Student: The target is the BREAST CANCER SUSCEPTIBILITY 1 homolog from Geodia barretti.

Target sequence: MIFPTVTHLITIANQSKCCARTMKFLCAVAQGKWIVSFQWVIKCHQEKQWVDESPYEVLGTILEDRNFITYAPQKGRENAMLKVAGQLFSGCEFFLTGDLCQPLPSKLDLEHLIKMAGGTVLDVDPRNSSLSEHLIHPYHAASSSSYLIVLASGPTFCPDTQKYTTPCIFQVSPSWIFDCLSEFKLLL

Starting minibinder: DDFEEFVEKLEEILDKAKDSAEGELAIKKILVEKLNEFTGFFKLPHDENGKIKGPLTEEDLADLKEIFKEFLEDLKEAFEELLKSQ

Predicted structure:
Amino acid sequence: MIFPTVTHLITIANQSKCCARTMKFLCAVAQGKWIVSFQWVIKCHQEKQWVDESPYEVLGTILEDRNFITYAPQKGRENAMLKVAGQLFSGCEFFLTGDLCQPLPSKLDLEHLIKMAGGTVLDVDPRNSSLSEHLIHPYHAASSSSYLIVLASGPTFCPDTQKYTTPCIFQVSPSWIFDCLSEFKLLL
Amino acid sequence: DDFEEFVEKLEEILDKAKDSAEGELAIKKILVEKLNEFTGFFKLPHDENGKIKGPLTEEDLADLKEIFKEFLEDLKEAFEELLKSQ
Repeated sequence: MIFPTVTHLITIANQSKCCARTMKFLCAVAQGKWIVSFQWVIKCHQEKQWVDESPYEVLGTILEDRNFITYAPQKGRENAMLKVAGQLFSGCEFFLTGDLCQPLPSKLDLEHLIKMAGGTVLDVDPRNSSLSEHLIHPYHAASSSSYLIVLASGPTFCPDTQKYTTPCIFQVSPSWIFDCLSEFKLLL
Repeated sequence: DDFEEFVEKLEEILDKAKDSAEGELAIKKILVEKLNEFTGFFKLPHDENGKIKGPLTEEDLADLKEIFKEFLEDLKEAFEELLKSQ
């Protein structure tokens, strides 16, 4: 896949420097890539030299016709430059269940996004296997006293919260994953 | 130049598609979809401080221009398919 060698994602950004929340945008945030408006391309071409990216950097996304300015691209880049820092979902384990049908991304696309953000995708429902004997501490979590297993399901899945009552296991929808990346924050 | 010619051709296609309220709505939907899907990618070497290494070459200039041309071609194809669906 070519994304690991990519350094810059070019997108269309509005006057407030917000762009559509696409899977490619979320992957670029997860990987700490430059996300710059198309105007950077125009400027480089006009000047016939590589100009500084910072004035053209995307600041957020358009959500329900409103600008959601979070600086997630900047946060992702700064985190990636701290070579020893964990990625957003480092220490997070995900078990995907339920129907992942349109308009949601496919299960494969969602697994790819999780892995791009440093998360682990589980093959077996954690209810049906022994919990890890090692504590897993998500790098970006506020607490380090327990492990975190994050479960994601489609919009038609009605999770049985009684099955996952331990404080270490959270049942979330795919939108939680998108929201975390859109803020570059583990929203617990 | 070649870019201006592409823009003129797109304008002609849009004018032909605007002859009805249904065509106007379809054009708007296609435009929104293509703008939301637009992405370009670069693999640019950076030094250890995160600065782009080396000068912008003639090949790099062509690559910058090609990204924009590819978007316009995708848009043109989508509008041409709209006209055929009538």

Tutor: Every structure and change in binding we discuss is a prediction, and none has been measured.

Student: The first design makes T39Y and F68E. The binder's loop residue Thr39 touches target Leu9 and hydrogen-bonds to Lys24, while its helical Phe68 rests on target Phe38. What happens?

Tutor: The pair is predicted to stabilize the complex, making this the current lead. Tyr39 only grazes target Leu9 and Ile10, but Glu68 keeps the Phe38 contact and adds a hydrogen bond to His45. Binder Phe71 also reaches target Ile12 and Phe38. The new bond may help, though neither replacement is isolated.

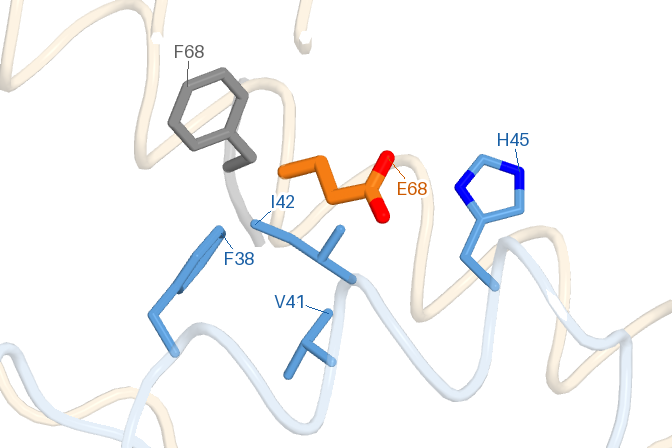
F68E near target Phe38, Val41, Ile42 and His45, with the old side chain gray, the new one orange and target residues blue. Dashes in these pictures mark polar contacts in a single prediction; the description keeps to bonds found in a majority of the models.

Student: What about L56Q with F71L? Loop residue Leu56 lies against target Cys44, Lys48, Gln49 and Trp50, and helical Phe71 against target Ile12 and Phe38.

Tutor: This design is predicted to destabilize the complex greatly, and it has no reliable pose. A polar glutamine and a smaller leucine may cover these largely nonpolar patches less well.

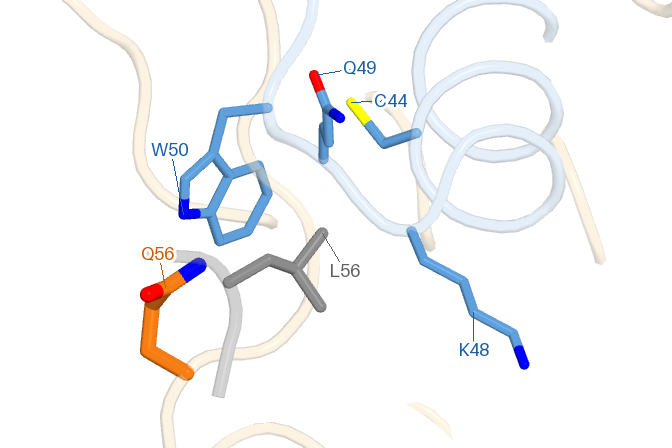
L56Q laid onto the earlier pose, beside target Cys44, Lys48, Gln49 and Trp50.

Student: And F41Y, E68L and F71W? Strand residue Phe41 brushes target Val6 and His8, Glu68 bonds to target His45, and Phe71 covers target Ile12 and Phe38.

Tutor: Destabilization is predicted, again with an uncertain pose. Leucine cannot make glutamate's hydrogen bond and tryptophan may be too bulky, but those explanations are guesses.

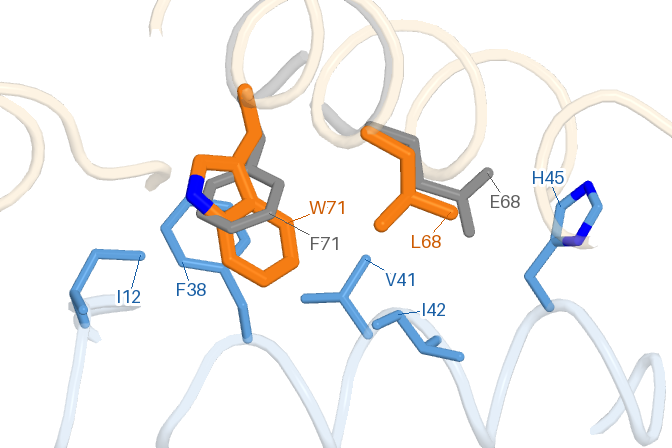
E68L and F71W near target Ile12, Phe38 and His45.

Student: Next come L31I, F42L and L56P. Helical Leu31 has no lasting target contact. Strand residue Phe42 pairs its backbone with target Thr7 and touches Trp50, and Leu56 sits on target Cys44, Lys48, Gln49 and Trp50.

Tutor: These are predicted to stabilize the complex greatly, and all enter the current lead. Leu42 pairs with both target Thr7 and His8 and packs against Trp40, while neighboring Phe41 gains target Ile2, Leu9 and Lys24. Pro56 retains its partners except Cys44, and Ile31 makes no steady contact. Leucine may let the strand seat better, and proline may stiffen the loop.

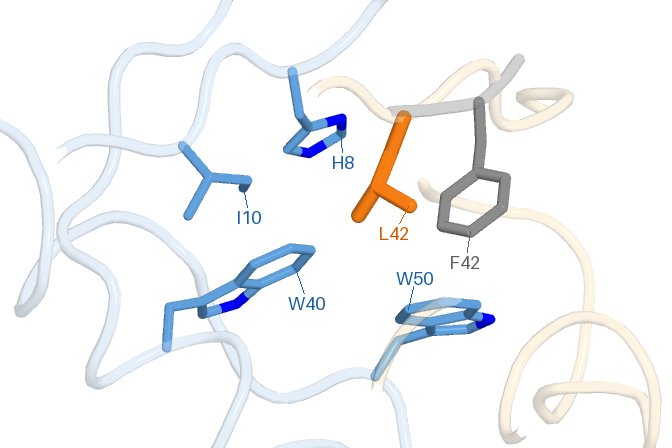
F42L among target His8, Ile10, Trp40 and Trp50.

Student: How about F41M, A62K and K65I? Phe41 now touches target Ile2, Val6, Leu9 and Lys24. In the binder's third helix, Ala62 has no steady partner and Lys65 meets target His45.

Tutor: The prediction is a more stable complex, so the current lead takes all three. Met41 exchanges target Ile2 for Phe3, Ile65 stays on His45, and Lys62 remains free. Binder Leu35 also contacts target Ile12. Flexible methionine may fit its patch better, or isoleucine may offer His45 a better surface.

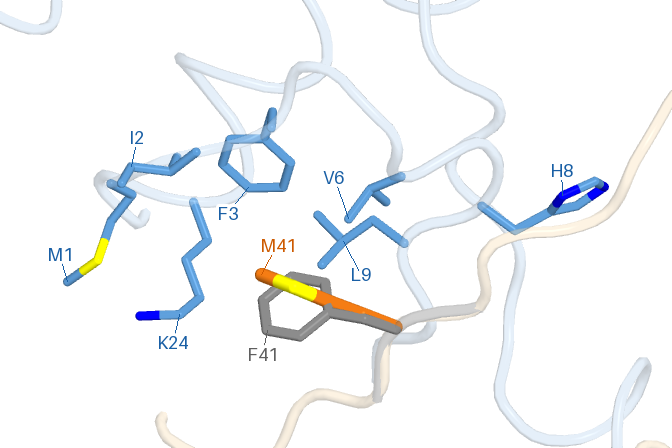
F41M near target Phe3, Val6, Leu9 and Lys24.

Student: Take L35F, I52M and F71L. Helical Leu35 touches target Ile12, loop residue Ile52 touches target His8, Trp40 and Trp50, and Phe71 spans target Ile12 and Phe38.

Tutor: Together they are predicted to destabilize the complex. Phe35 keeps target Ile12, but Met52 loses His8 and Leu71 loses Ile12. That thinner packing probably outweighs a new hydrogen bond from binder Lys43 to target Thr5.

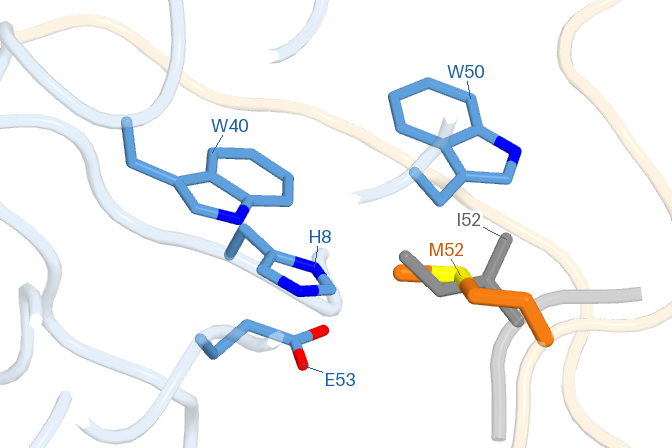
I52M beside target His8, Trp40 and Trp50.

Student: What of M41F, L42A and F71W? Met41 contacts target Phe3, Val6, Leu9 and Lys24, Leu42 rests on target Trp40, and Phe71 on target Ile12 and Phe38.

Tutor: A large destabilization is predicted, with no dependable pose. Earlier leads carry Phe41, so I suspect the small Ala42 or the bulky Trp71 more.

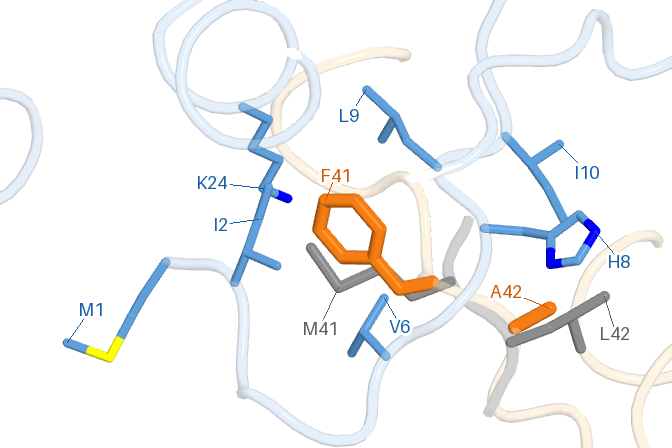
M41F and L42A near target Val6, His8, Leu9, Ile10 and Lys24.

Student: Consider F38L and H46R, both in loops. The binder's Phe38 packs against target Ile12 and the target's own Phe38, and His46 touches target Thr7.

Tutor: The complex is predicted to be less stable. Arg46 forms a salt bridge with target Glu53, but Leu38 keeps only Ile12, and binder Gly54 loses its backbone hydrogen bond to target Trp50. The charge pair apparently cannot make up for the lost ring contact and loop bond.

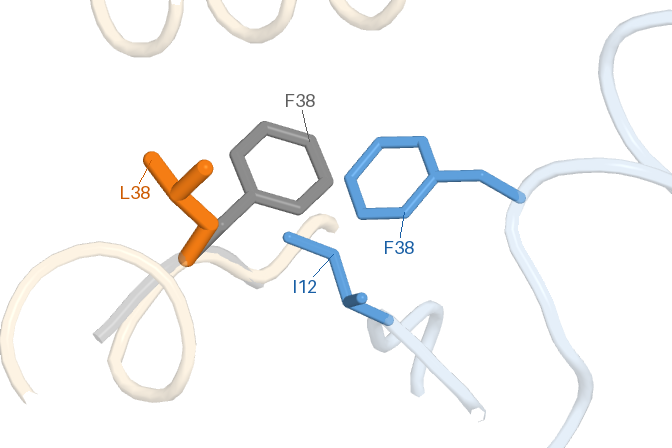
F38L next to target Ile12 and Phe38.

Student: What do L42S, K43E and L64Y do? Leu42 meets target Trp40, loop residue Lys43 meets target Thr5 and Val6, and helical Leu64 nestles among target Val41, Cys44, His45 and Trp50.

Tutor: They are predicted to destabilize the complex severely, leaving the pose unresolved. Serine removes nonpolar bulk, glutamate reverses a charge and tyrosine may crowd a pocket, so any could contribute.

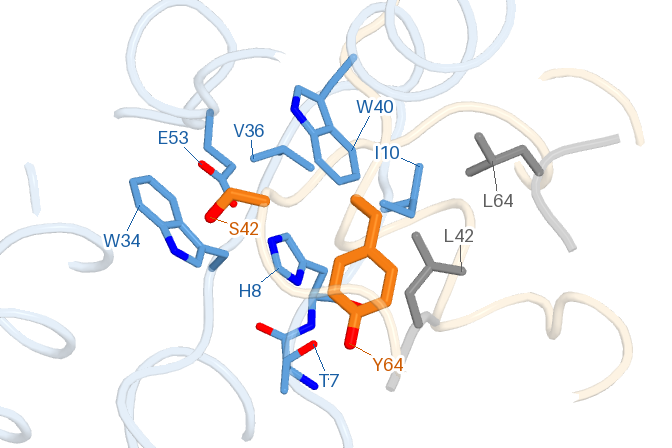
L42S and L64Y laid onto the earlier pose, with target Thr7, His8, Ile10 and Trp40.

Student: And F38V, L44T and L64M? Binder Phe38 covers target Ile12 and Phe38. Loop residue Leu44 touches target Trp50 and bonds to Thr7 through its backbone, while Leu64 contacts target Val41, Cys44, His45 and Trp50.

Tutor: Here the predicted destabilization is large. Met64 keeps its partners and Thr44 even adds a hydrogen bond to target Thr7, but Val38 merely skims Ile10. Binder Leu35 also loses target Ile12. The missing aromatic ring is the likeliest cause.

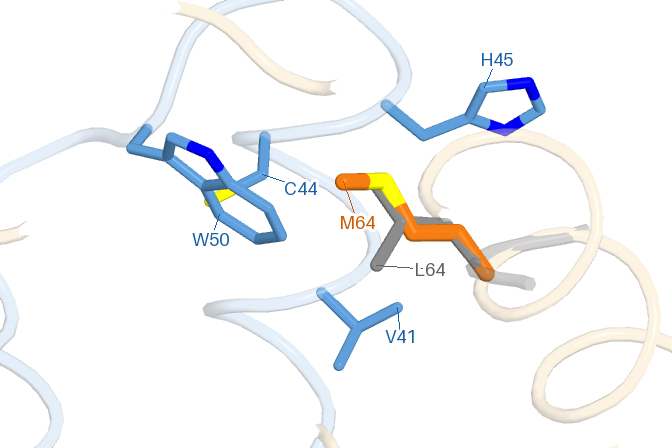
L64M among target Val41, Cys44, His45 and Trp50.

Student: Another design has F38P, L42A and E68N. Binder Phe38 touches target Ile12 and Phe38, Leu42 touches target Trp40, and Glu68 bonds to target His45.

Tutor: It is predicted to destabilize the complex sharply. The binder shifts, Pro38 has no steady contact, and Asn68 loses the His45 bond. Ala42 keeps its backbone pairing but touches target His8 in place of Trp40, suggesting that pairing needs side-chain packing to support it.

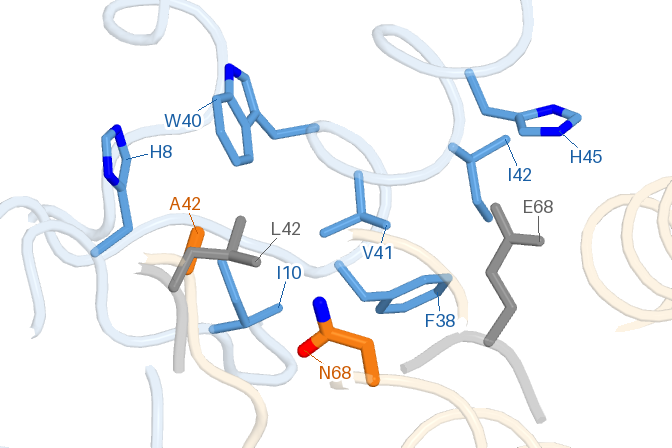
L42A and E68N near target His8, Ile10, Trp40, Val41 and His45.

Student: What about F38M and I52L? Binder Phe38 lies on target Ile12 and Phe38, and Ile52 on target His8, Trp40 and Trp50.

Tutor: A less stable complex is predicted. Leu52 preserves its contacts, whereas Met38 and binder Glu68 both lose touch with target Phe38. That points toward position 38, where a nonpolar chain seems a poor substitute for a ring.

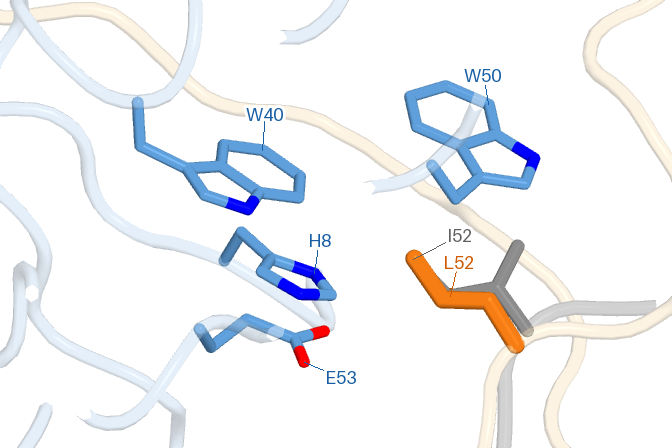
I52L beside target His8, Trp40 and Trp50.

Student: Then K34L, G40D and F71V? Helical Lys34 has no regular partner, strand residue Gly40 pairs with the backbone of target Ile10, and Phe71 contacts target Ile12 and Phe38.

Tutor: This combination is predicted to destabilize the complex. Leu34 stays free, and Asp40 and Val71 keep the old contacts. However, binder Phe38 loses target Phe38, and Gly54 loses its bond to target Trp50. Nearby packing may be disturbed, though the responsible replacement is unclear.

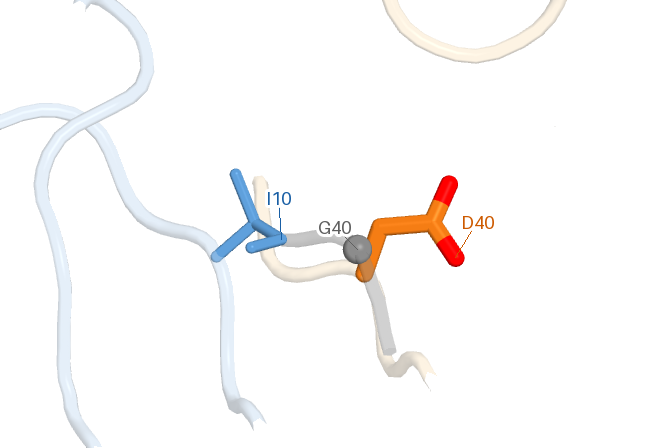
G40D beside target Ile10.

Student: How do L14Y and K28N fare? Both sit in binder helices without steady target contact.

Tutor: Predicted stability is essentially unchanged, and the current lead stays. Neither new side chain engages the target, which probably explains it.

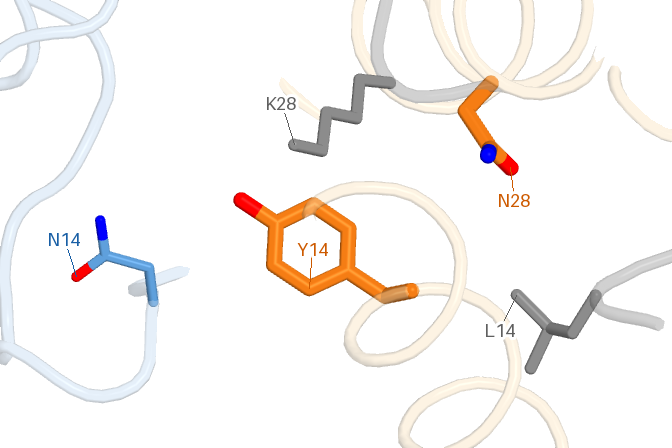
L14Y and K28N near target Asn14, with the old binder laid onto the new pose.

Student: And L14Y with L25K? Helical Leu25 also has no lasting target contact.

Tutor: They are predicted to leave stability about the same. Neither makes a steady contact. Binder Gly54 loses its bond to target Trp50 here too, so that bond alone seems dispensable.

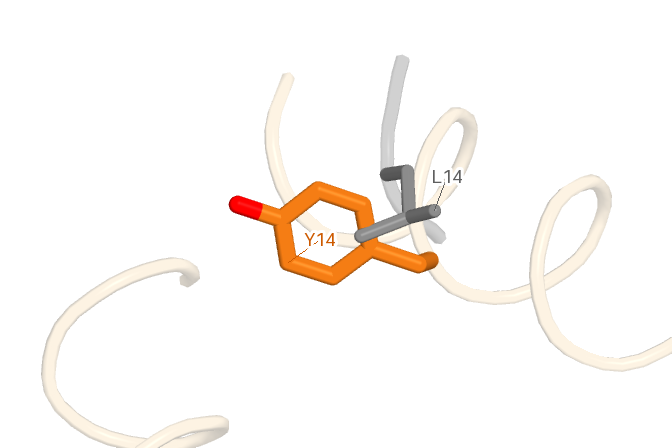
L14Y, with no target residue close enough to be drawn.

Student: What about Y39H and I67V? Tyr39 now rests on target Leu9 and Lys24, and helical Ile67 on target Phe38 and Val41.

Tutor: No appreciable change is predicted, so neither is kept. Both preserve their contacts, and His39 adds a hydrogen bond to target Thr22. Binder Leu35 loses target Ile12 and Met41 loses target Phe3, perhaps cancelling that gain.

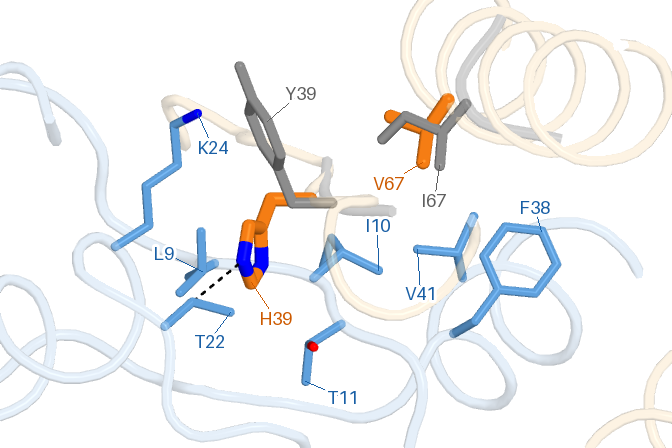
Y39H and I67V with target Leu9, Thr22, Lys24, Phe38 and Val41.

Student: And F38I, L44H and I52M? Binder Phe38 touches target Ile12 and Phe38, Leu44 holds target Thr7 and Trp50, and Ile52 contacts target His8, Trp40 and Trp50.

Tutor: These are predicted to destabilize the complex greatly. Ile38 moves to target Leu9, Thr22 and Lys24, while binder Tyr39 pairs with target Ile10, as though the strand has slipped by a residue. His44 bonds to target Trp50 but loses Thr7, and Met52 loses Trp40. The slip plausibly costs the most.

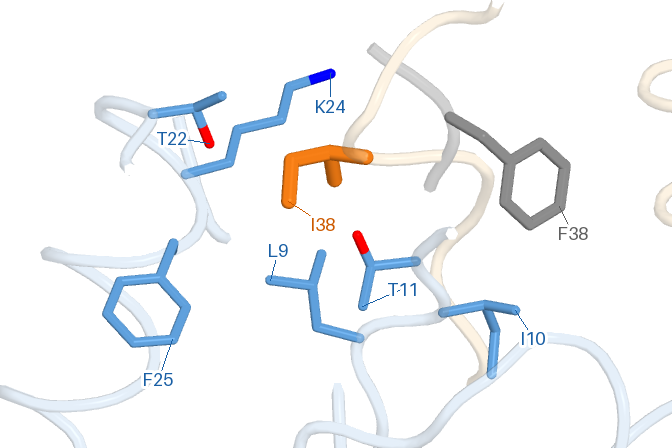
F38I near target Leu9, Thr22 and Lys24, with the old binder laid onto the new pose.

Student: Which design is best overall?

Tutor: The fifth, carrying L31I, T39Y, F41M, F42L, L56P, A62K, K65I and F68E. Its modelled interface is confident, and its complex is predicted to be far more stable than the starting one.

Final sequence: DDFEEFVEKLEEILDKAKDSAEGELAIKKIIVEKLNEFYGMLKLPHDENGKIKGPPTEEDLKDLIEIEKEFLEDLKEAFEELLKSQ

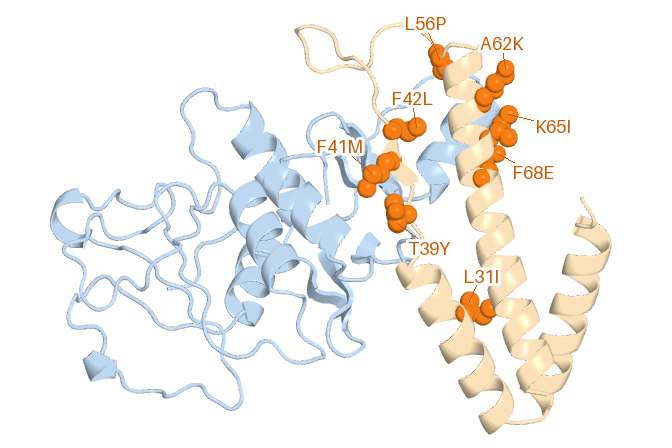
The final complex, with the target pale blue, the binder pale orange and side chains that differ from the start as orange spheres.

Student: So what does this target want from a binder?

Tutor: The predictions favor a short strand, binder positions 40 to 42, paired with target Thr7, His8 and Ile10. They favor flexible, nonpolar methionine at 41 and leucine at 42 against target Trp40. Phenylalanines at binder 38 and 71 cover target Ile12 and Phe38, and every design replacing either fares worse. Binder Leu44, Ile52, Pro56 and Leu64 give target Trp50 nonpolar surroundings, while Ile65 packs on target His45 and Glu68 hydrogen-bonds to it.

They argue against giving up either aromatic ring, putting alanine or serine at 42, or trading nonpolar packing for an extra polar bond. Binder positions 14, 25 and 28 appear tolerant. Because the replacements come in groups, each single-position preference remains an inference.